The starting design is a 63-residue minibinder that lays its first strand alongside a strand of its target, a 2-phospho-L-lactate guanylyltransferase from Sphingomonadaceae.

Target sequence: MMRWTAIVPLKADGQRKTRLAGMLRPEARSMLSLRMFNHVVAVLRDHPRIGRIVLLACEPTDGWDGGWLADDGRGLNEELDAARMATGHATLVVHADLPLLVVEDMDVLLWVAERHGVALAPDRHGVGTNAVAIADMRDFRFKFGPDSFRTHLKQASDYGIVRRVGLAHDVDTQEDLQFVDACGWTNDIM

Starting binder: MTIEEALRIARRLGFKVGEGNDYVVHVKKKPDGSPPVITIRMPDGRILILDVIDGILYIEIRN

Backbone model:
């Protein structure tokens, strides 16, 4: 059975959820980001085919007990490409801000990638990319950023697109928070 | 055939592939540059296969 390495990028504390700055104080934005990150990690840990979880960040979070790759400021995509080269096989990148993620979402994503080589999960607008799974060391460069979904698609000739609620709904704005709250996600920080 | 065109055809055939729906789209590009094979897989197990060969759309539905 294939064993995946999951890479989860997490921005430095002062860079998290800046589009919520008009609504949430820095401490609240940091707590929100960390709670979503902890949720995503918990989902990844529950999946039997994910063998390693690597945090890509300037520093590890409190109590982190997985792999850690320092974010040295080269740029997200360069760090992700280097991390994939270092792992040497089946690698997935999944964003930390997916509070609706469930284990079944990961099961579908990985199954698609195992079957077709590449699986992509766009954001709900079909513009950005919330997850990429690549089953081997094929020629591929991560291109997270504006319009990243199309840029990722152009690099593959055999691939799957996975549309699931838990993969599509990242939280970056007040509207995103309202949507996930309406879907039953509760912020149980209290 | 584009992914958007494939999704429009899927909707006309009764497949729920709008925003908020779960589904998988598999795209396999052909070496000769002709339109890709597009397969849509639903959570209920239905599969729609769309393949344009010599300008003719072939449609297959599997359960």
């Amino acid at each position: 059975m294939m064993r995946w390495t999951a890479i989860v990028p997490l921005k430095a504390d002062g860079q998290r959820k800046t589009r919520l700055a008009g609504m949430l104080r820095p401490e609240a934005r940091s707590m929100l980001s960390l709670r979503m990150f902890n949720h995503v990690v918990a989902v990844l840990r529950d999946h039997p085919r994910i063998g390693r979880i690597v945090l890509l960040a300037c520093e590890p979070t409190d109590g982190w007990d997985g792999g850690w790759l320092a974010d040295d400021g080269r740029g997200l995509n360069e760090e992700l490409d280097a991390a994939r080269m270092a792992t040497g096989h089946a690698t997935l990148v999944v964003h930390a801000d997916l509070p609706l993620l469930v284990v079944e979402d990961m099961d579908v994503l990985l199954w698609v990638a195992e079957r077709h080589g590449v699986a992509l999960a766009p954001d709900r607008h079909g513009v950005g990319t919330n997850a990429v799974a690549i089953a081997d060391m094929r020629d591929f460069r991560f291109k997270f950023g504006p319009d990243s979904f199309r840029t990722h698609l152009k690099q593959a000739s055999d691939y799957g697109i996975v549309r699931r609620v838990g993969l599509a709904h990242d939280v970056d704005t007040q509207e995103d928070l309202q949507f996930v709250d309406a879907c039953g996600w509760t912020n149980d920080i209290m | 055939m584009t992914i958007e065109e494939a999704l429009r055809i899927a909707r006309r055939l009764g497949f729920k592939v709008g925003e908020g729906n779960d589904y998988v789209v598999h795209v396999k590009k052909k070496p000769d540059g002709s339109p890709p094979v597009i397969t849509i897989r639903m959570p209920d197990g239905r599969i729609l296969i769309l393949d344009v060969i010599d300008g003719i759309l072939y449609i297959e539905i599997r359960n």

All structures and outcomes here are computed, with candidates ranked by prediction and not by experiment. Residues numbered up to 63 belong to the binder, and those above 100 to the target.

The binder's Tyr23, Val25, Val27 and Lys29 form backbone hydrogen bonds with the target's Arg163, Ile161, Tyr159 and Ser157, respectively. Between these rungs, Val24 rests on Val112, His26 hydrogen-bonds to His116 and Asp158, and Lys28 lies against Asp158. Asp22 forms a salt bridge with Arg164, while Arg41 reaches from the second strand to Trp111.

What does Val27Arg do in the binder's first strand? The candidate ranks lower, so valine stays. Arginine keeps the contacts with Tyr159 and adds a hydrogen bond to the Ser157 backbone. However, His26 and Lys28 lose their contacts with Asp158, and the Asp22 salt bridge disappears, losses that may outweigh the gains.

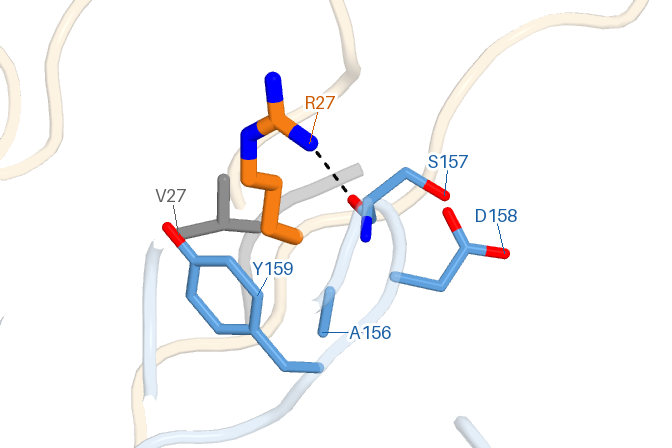
Val27Arg beside Ser157, Asp158 and Tyr159, with the old side chain in gray, the new one in orange and target residues in blue. The close-ups each come from a single predicted structure, whose polar contacts are dashed; only those that persist from model to model count as bonds in the text.

How does Asn21Asp + Arg41Leu fare? It comes out ahead in the prediction and becomes the parent sequence. Loop position 21 only grazes Arg163 before and after. Leu41 still sits against Trp111, but without the positive charge that arginine held near the target's Arg115. Relief of that repulsion is a plausible explanation, although the two mutations are not tested separately.

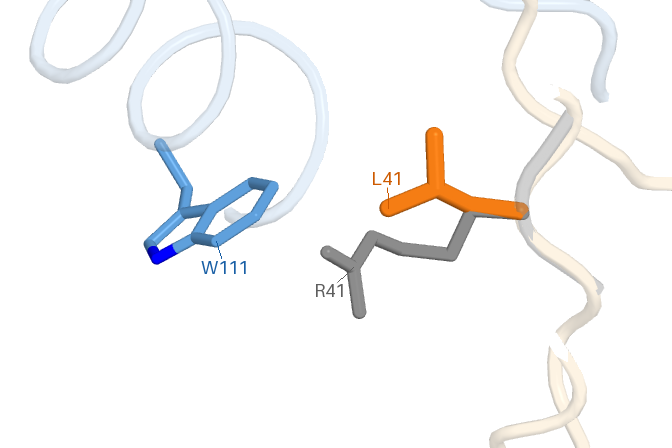
Arg41Leu next to the target's Trp111.

What if that second-strand residue is shortened, with Leu41Val? Predicted affinity falls, and leucine is kept. Valine makes no consistent contact with Trp111. Both side chains are hydrophobic, so the difference is probably reach: leucine extends one carbon farther toward the ring.

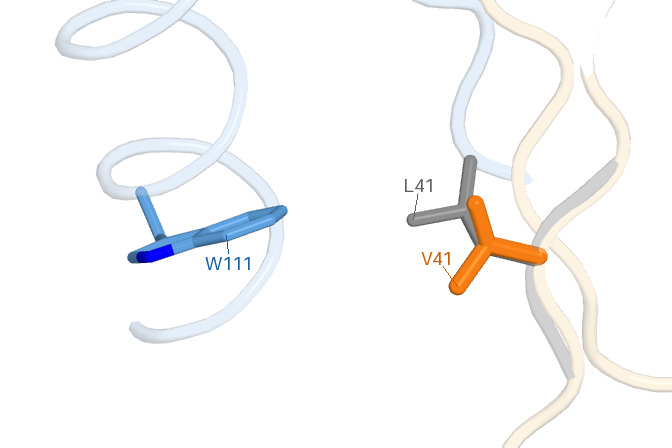
Leu41Val with the target's Trp111.

Does reversing a charge just past the first strand, with Lys29Asp, matter? The ranking is essentially unchanged, and the parent sequence retains lysine. Aspartate gives up a hydrogen bond to the Ala156 backbone but still pairs with and rests against Ser157. Neither that bond nor the positive charge seems essential here.

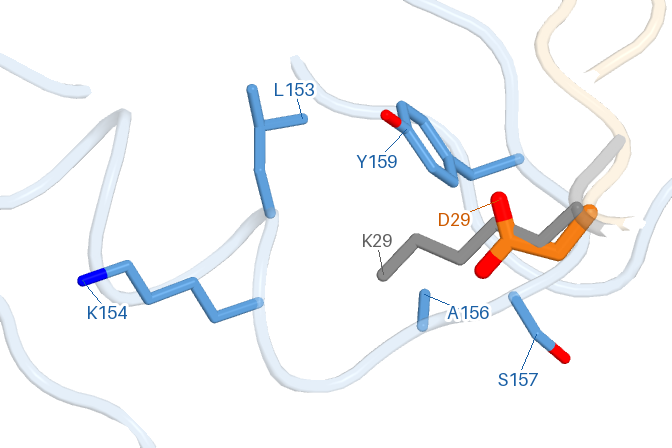
Lys29Asp near the target's Lys154, Ala156 and Ser157.

What comes of Tyr23Trp + Lys28Phe, at opposite ends of the first strand? This candidate ranks far lower and is dropped. Trp23 preserves tyrosine's contacts with Arg163. Phe28 still touches Asp158 but cannot form the salt bridge that lysine makes in the parent sequence, and Val25 loses its packing against Ile161. The missing charge pair may contribute, though so may the bulkier tryptophan.

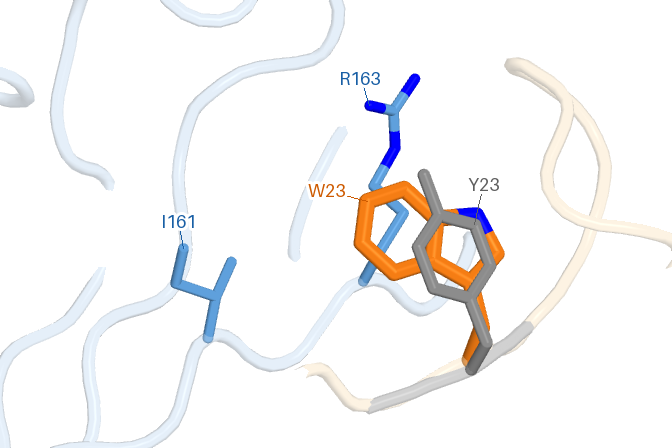
Tyr23Trp alongside the target's Ile161 and Arg163.

How about Ile3Val + Val25Tyr, in the helix and the first strand? The pair comes out behind in the prediction, and neither is kept. Position 3 loses its faint contact with Leu153, Tyr159 and Ile161, while Tyr25 engages Ile161 much as valine does. Val24 and His26 gain some packing, but the Asp22 salt bridge breaks. The cost cannot be assigned to either mutation from this pair alone.

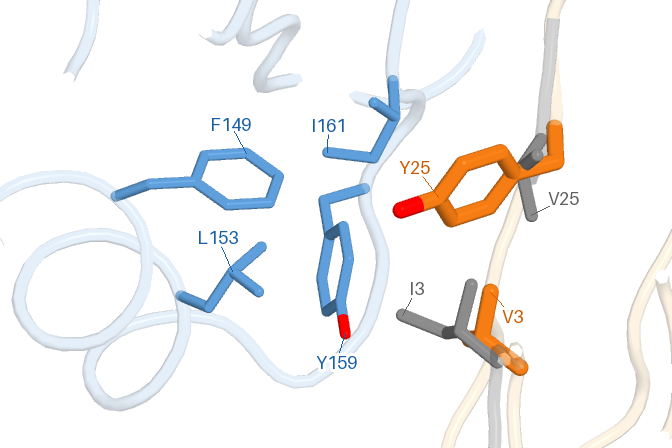
Ile3Val + Val25Tyr among the target's Phe149, Leu153, Tyr159 and Ile161.

Where does Val27Met land? It ranks lower than the parent sequence and is set aside. Methionine maintains the contacts with Tyr159, but Val25 no longer packs against Ile161 and Lys29 loses its bond to Ala156. Both long replacements at position 27 disturb their neighbors, suggesting that compact, beta-branched valine suits this strand better.

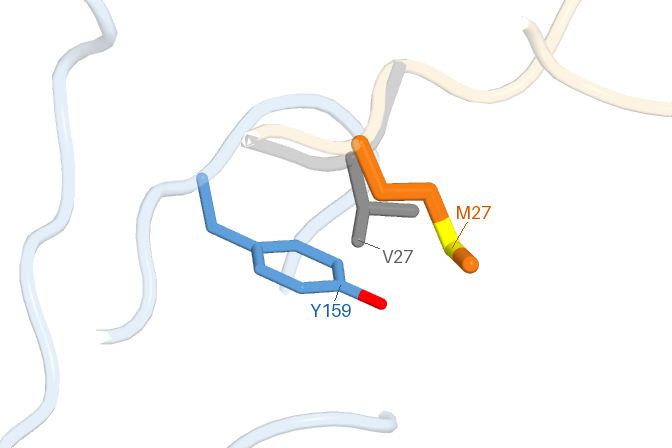
Val27Met against the target's Tyr159.

What does Ile3Val do by itself? Predicted affinity falls, so isoleucine remains. In this model valine settles against Ile161, whereas isoleucine only brushes that residue, Leu153 and Tyr159. The contacts do not explain the decline, but the result shows that the helix mutation can carry a cost without Val25Tyr.

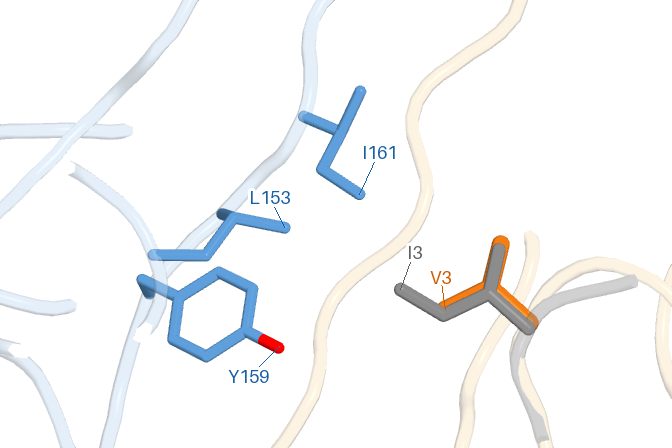
Ile3Val near the target's Leu153, Tyr159 and Ile161.

What happens with Asp22Asn + Tyr58His? The candidate ranks far higher and takes over as the parent sequence. In the loop before the first strand, Asn22 still lies against Arg164 and hydrogen-bonds to the Val165 backbone, though the salt bridge is gone. Position 58, in the fourth strand, has no lasting target contact with either side chain. The salt bridge appears dispensable, but the contacts reveal neither the cause of the gain nor which mutation supplies it.

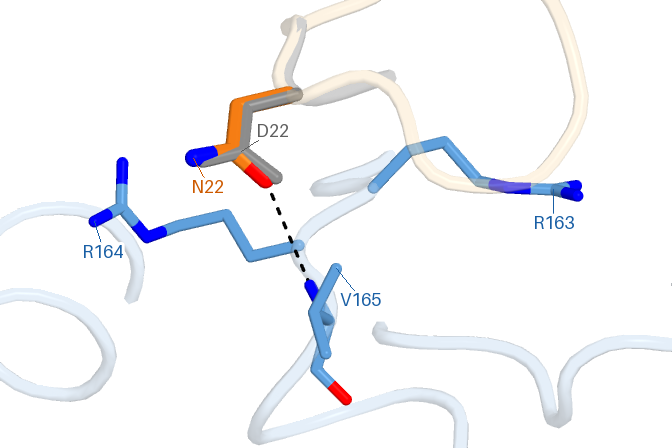
Asp22Asn beside the target's Arg163, Arg164 and Val165.

How does the design respond to Asn22Ser + Leu41Ile? It comes out behind in the prediction, and both mutations are discarded. Serine loses the bond to Val165 and only skims Arg163 and Arg164. Isoleucine, like valine earlier, fails to stay on Trp111, hinting that a side chain branched near the backbone fits position 41 poorly. Either loss could account for the result.

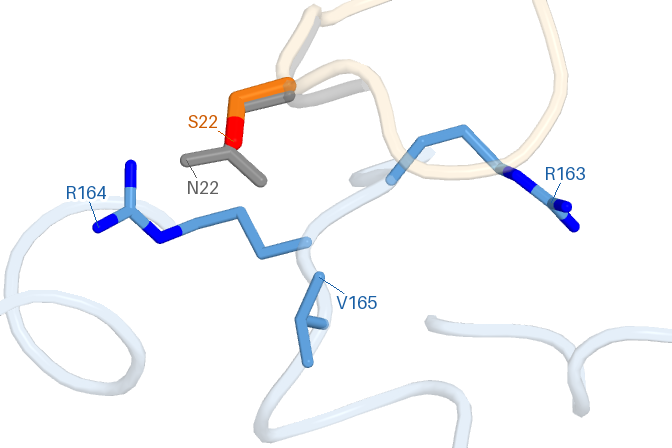
Asn22Ser with the target's Arg163, Arg164 and Val165.

What is the effect of Ile3Val + Tyr23Val? Predicted affinity holds about level, and the parent sequence stands. Val23 keeps both the backbone pairing and the packing with Arg163, and Val3 meets Ile161. The backbones of Val17 and Gly18 gain hydrogen bonds to Arg163, perhaps offsetting the loss of Asn22's bond to Val165. In this combination, position 23 does not need a ring.

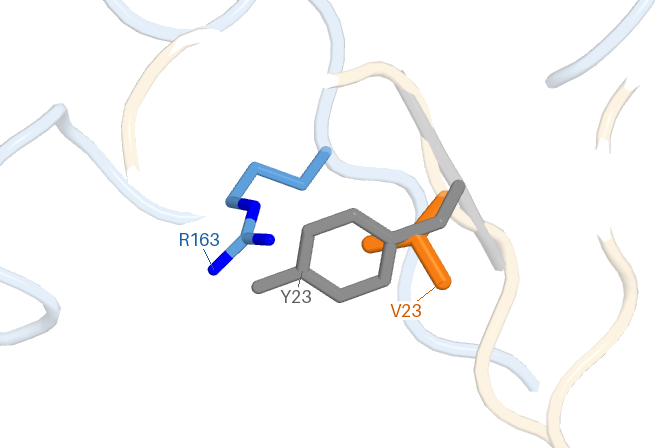
Tyr23Val next to the target's Arg163.

And Glu19Asp + Tyr23Gln? Predicted affinity falls sharply, so neither is adopted. Loop residue 19 shifts its glancing contact from Arg124 to Arg163. Gln23 stays paired with the Arg163 backbone but trades side-chain packing for a hydrogen bond. Nearby, Asp21 picks up Val165 and His169, while Asn22 lets go of Arg164 and Val165, and Val24 leaves Val112. The new contacts may be poor compensation for the lost packing, though either mutation could drive the rearrangement.

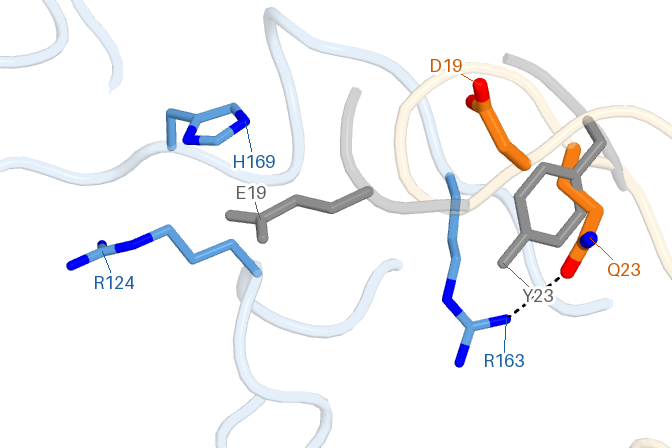
Glu19Asp + Tyr23Gln with the target's Arg124, Arg163 and His169.

How does a small polar residue do after the strand, in Lys29Ser? It ranks lower and is not retained. Serine hydrogen-bonds to Asp158 and the Ser157 backbone, but the backbone-to-backbone rung with Ser157 and the bond to Ala156 vanish. His26 and Lys28 also lose Asp158. Despite new contacts from Ile3 to Tyr159 and Glu19 to Arg124, this end of the strand seems less well seated.

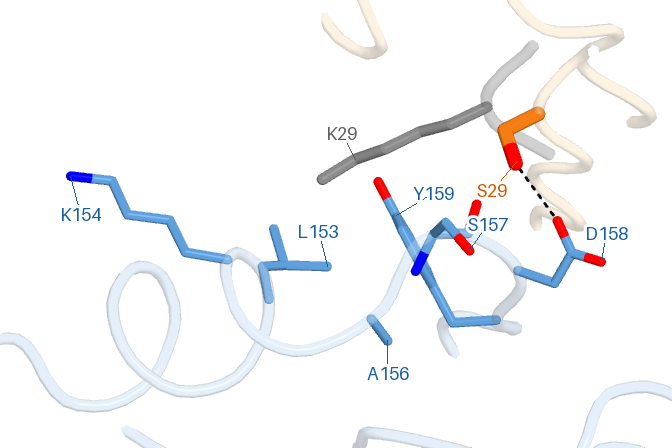
Lys29Ser near the target's Ala156, Ser157 and Asp158.

What about an aromatic residue there, with Lys29Phe? This candidate comes out behind in the prediction, leaving lysine in place. Phenylalanine keeps the Ser157 contacts, adds packing against Tyr159 and loses the bond to Ala156. Aspartate loses that bond without penalty in an earlier parent sequence, so a bulky hydrophobic ring may simply be a poor match for this loop.

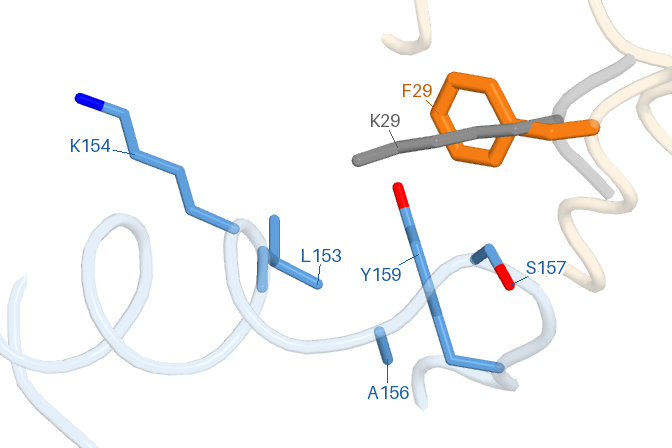
Lys29Phe beside the target's Ala156, Ser157 and Tyr159.

Does trimming two strand residues, with Tyr23Phe + Val25Ala, change anything? The prediction is roughly a tie, and the parent sequence carries on. Phe23 retains the contacts with Arg163, suggesting that tyrosine's hydroxyl adds little. Ala25 keeps the backbone bond to Ile161, which is valine's only steady contact in this parent sequence. A salt bridge also forms between Glu19 and Arg124.

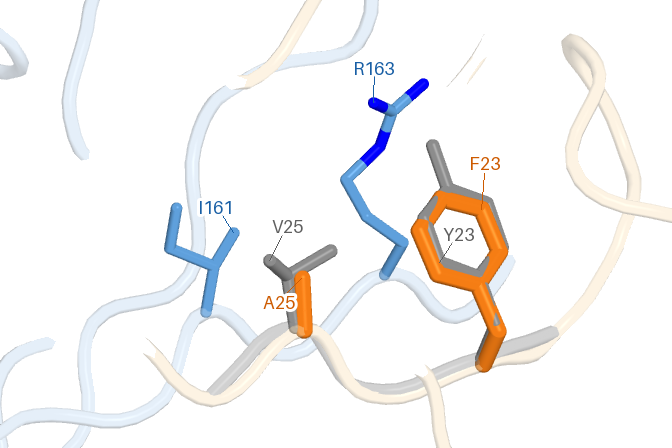
Tyr23Phe + Val25Ala along the target's Ile161 and Arg163.

What follows from Ile56Val, in the fourth strand? Predicted affinity rises, and the mutation joins the parent sequence. Neither side chain makes sustained contact with the target. Glu19 gains its salt bridge to Arg124, but that bridge also appears in candidates that tie or rank lower. The effect may be indirect, through the binder's own packing.

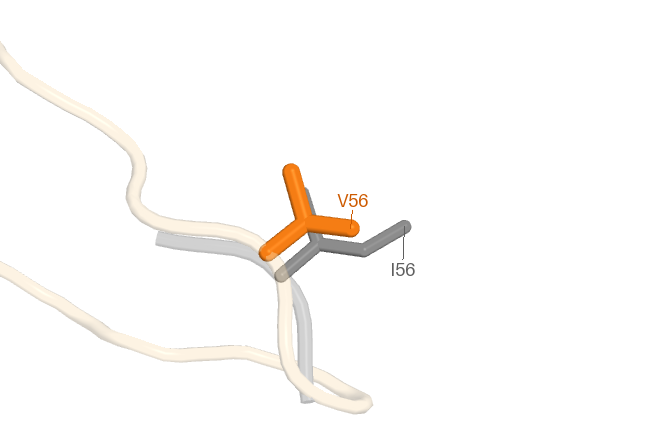
Ile56Val in the binder, with no target residue close enough to be drawn.

Where does Glu19Arg + Lys28Asn leave the design? It ranks lower, and the pair is rejected. Arg19 no longer bridges to Arg124 and only brushes it, His125 and Arg163. Asn28 gives up the salt bridge and packing with Asp158, keeping only faint contacts. Losing two complementary charge pairs is a likely cause, though their shares are unknown.

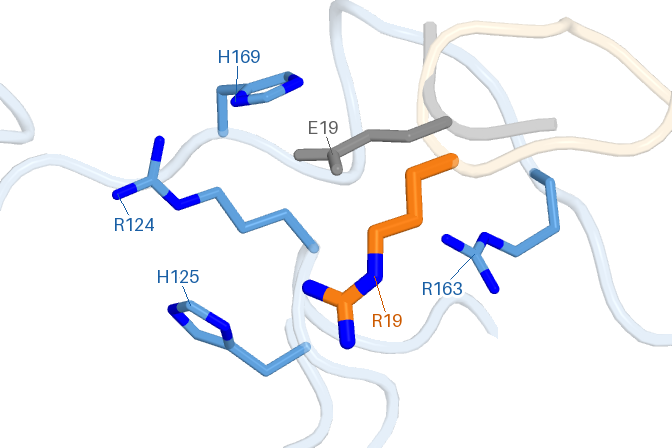
Glu19Arg near the target's Arg124, His125 and Arg163.

The best design overall carries Asn21Asp + Asp22Asn + Arg41Leu + Ile56Val + Tyr58His. It ranks far higher than the start, and its interface is predicted with confidence.

Final binder: MTIEEALRIARRLGFKVGEGDNYVVHVKKKPDGSPPVITILMPDGRILILDVIDGVLHIEIRN

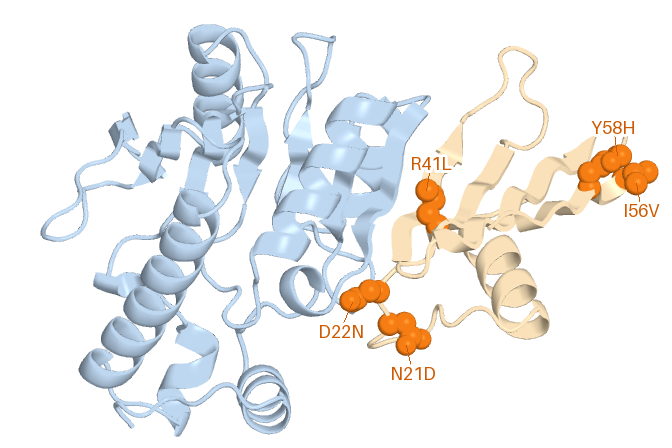
The final complex, with the target in pale blue, the binder in pale orange and side chains that differ from the start as orange spheres.

Against this target, the predictions favor an undisturbed strand pairing, with binder positions 23, 25, 27 and 29 bonded to the backbones of Arg163, Ile161, Tyr159 and Ser157. Position 23 suits a side chain that packs against Arg163: tyrosine, or phenylalanine or valine in the combinations tried. Small hydrophobic residues suit position 25, and valine suits 27. Val24 on Val112 and His26 on His116 and Asp158 fill out the strand, though neither is ever varied.

Around that strand, the favored design has leucine at 41 to reach Trp111 without placing a positive charge near Arg115, and asparagine at 22 to bond to Val165. Glu19 and Lys28 complement the charges of Arg124 and Asp158. Isoleucine is preferred at 3, and position 29 takes lysine or tolerates aspartate. Val56, and possibly His58, help without steady target contact.

The predictions argue against long side chains at 27, beta-branched ones at 41, and serine or phenylalanine at 29. On the weaker evidence of paired mutations, they also discourage tryptophan or glutamine at 23 and removing the charge at 28. Throughout, they tend to favor preserving the strand's existing contacts over adding new ones at their expense.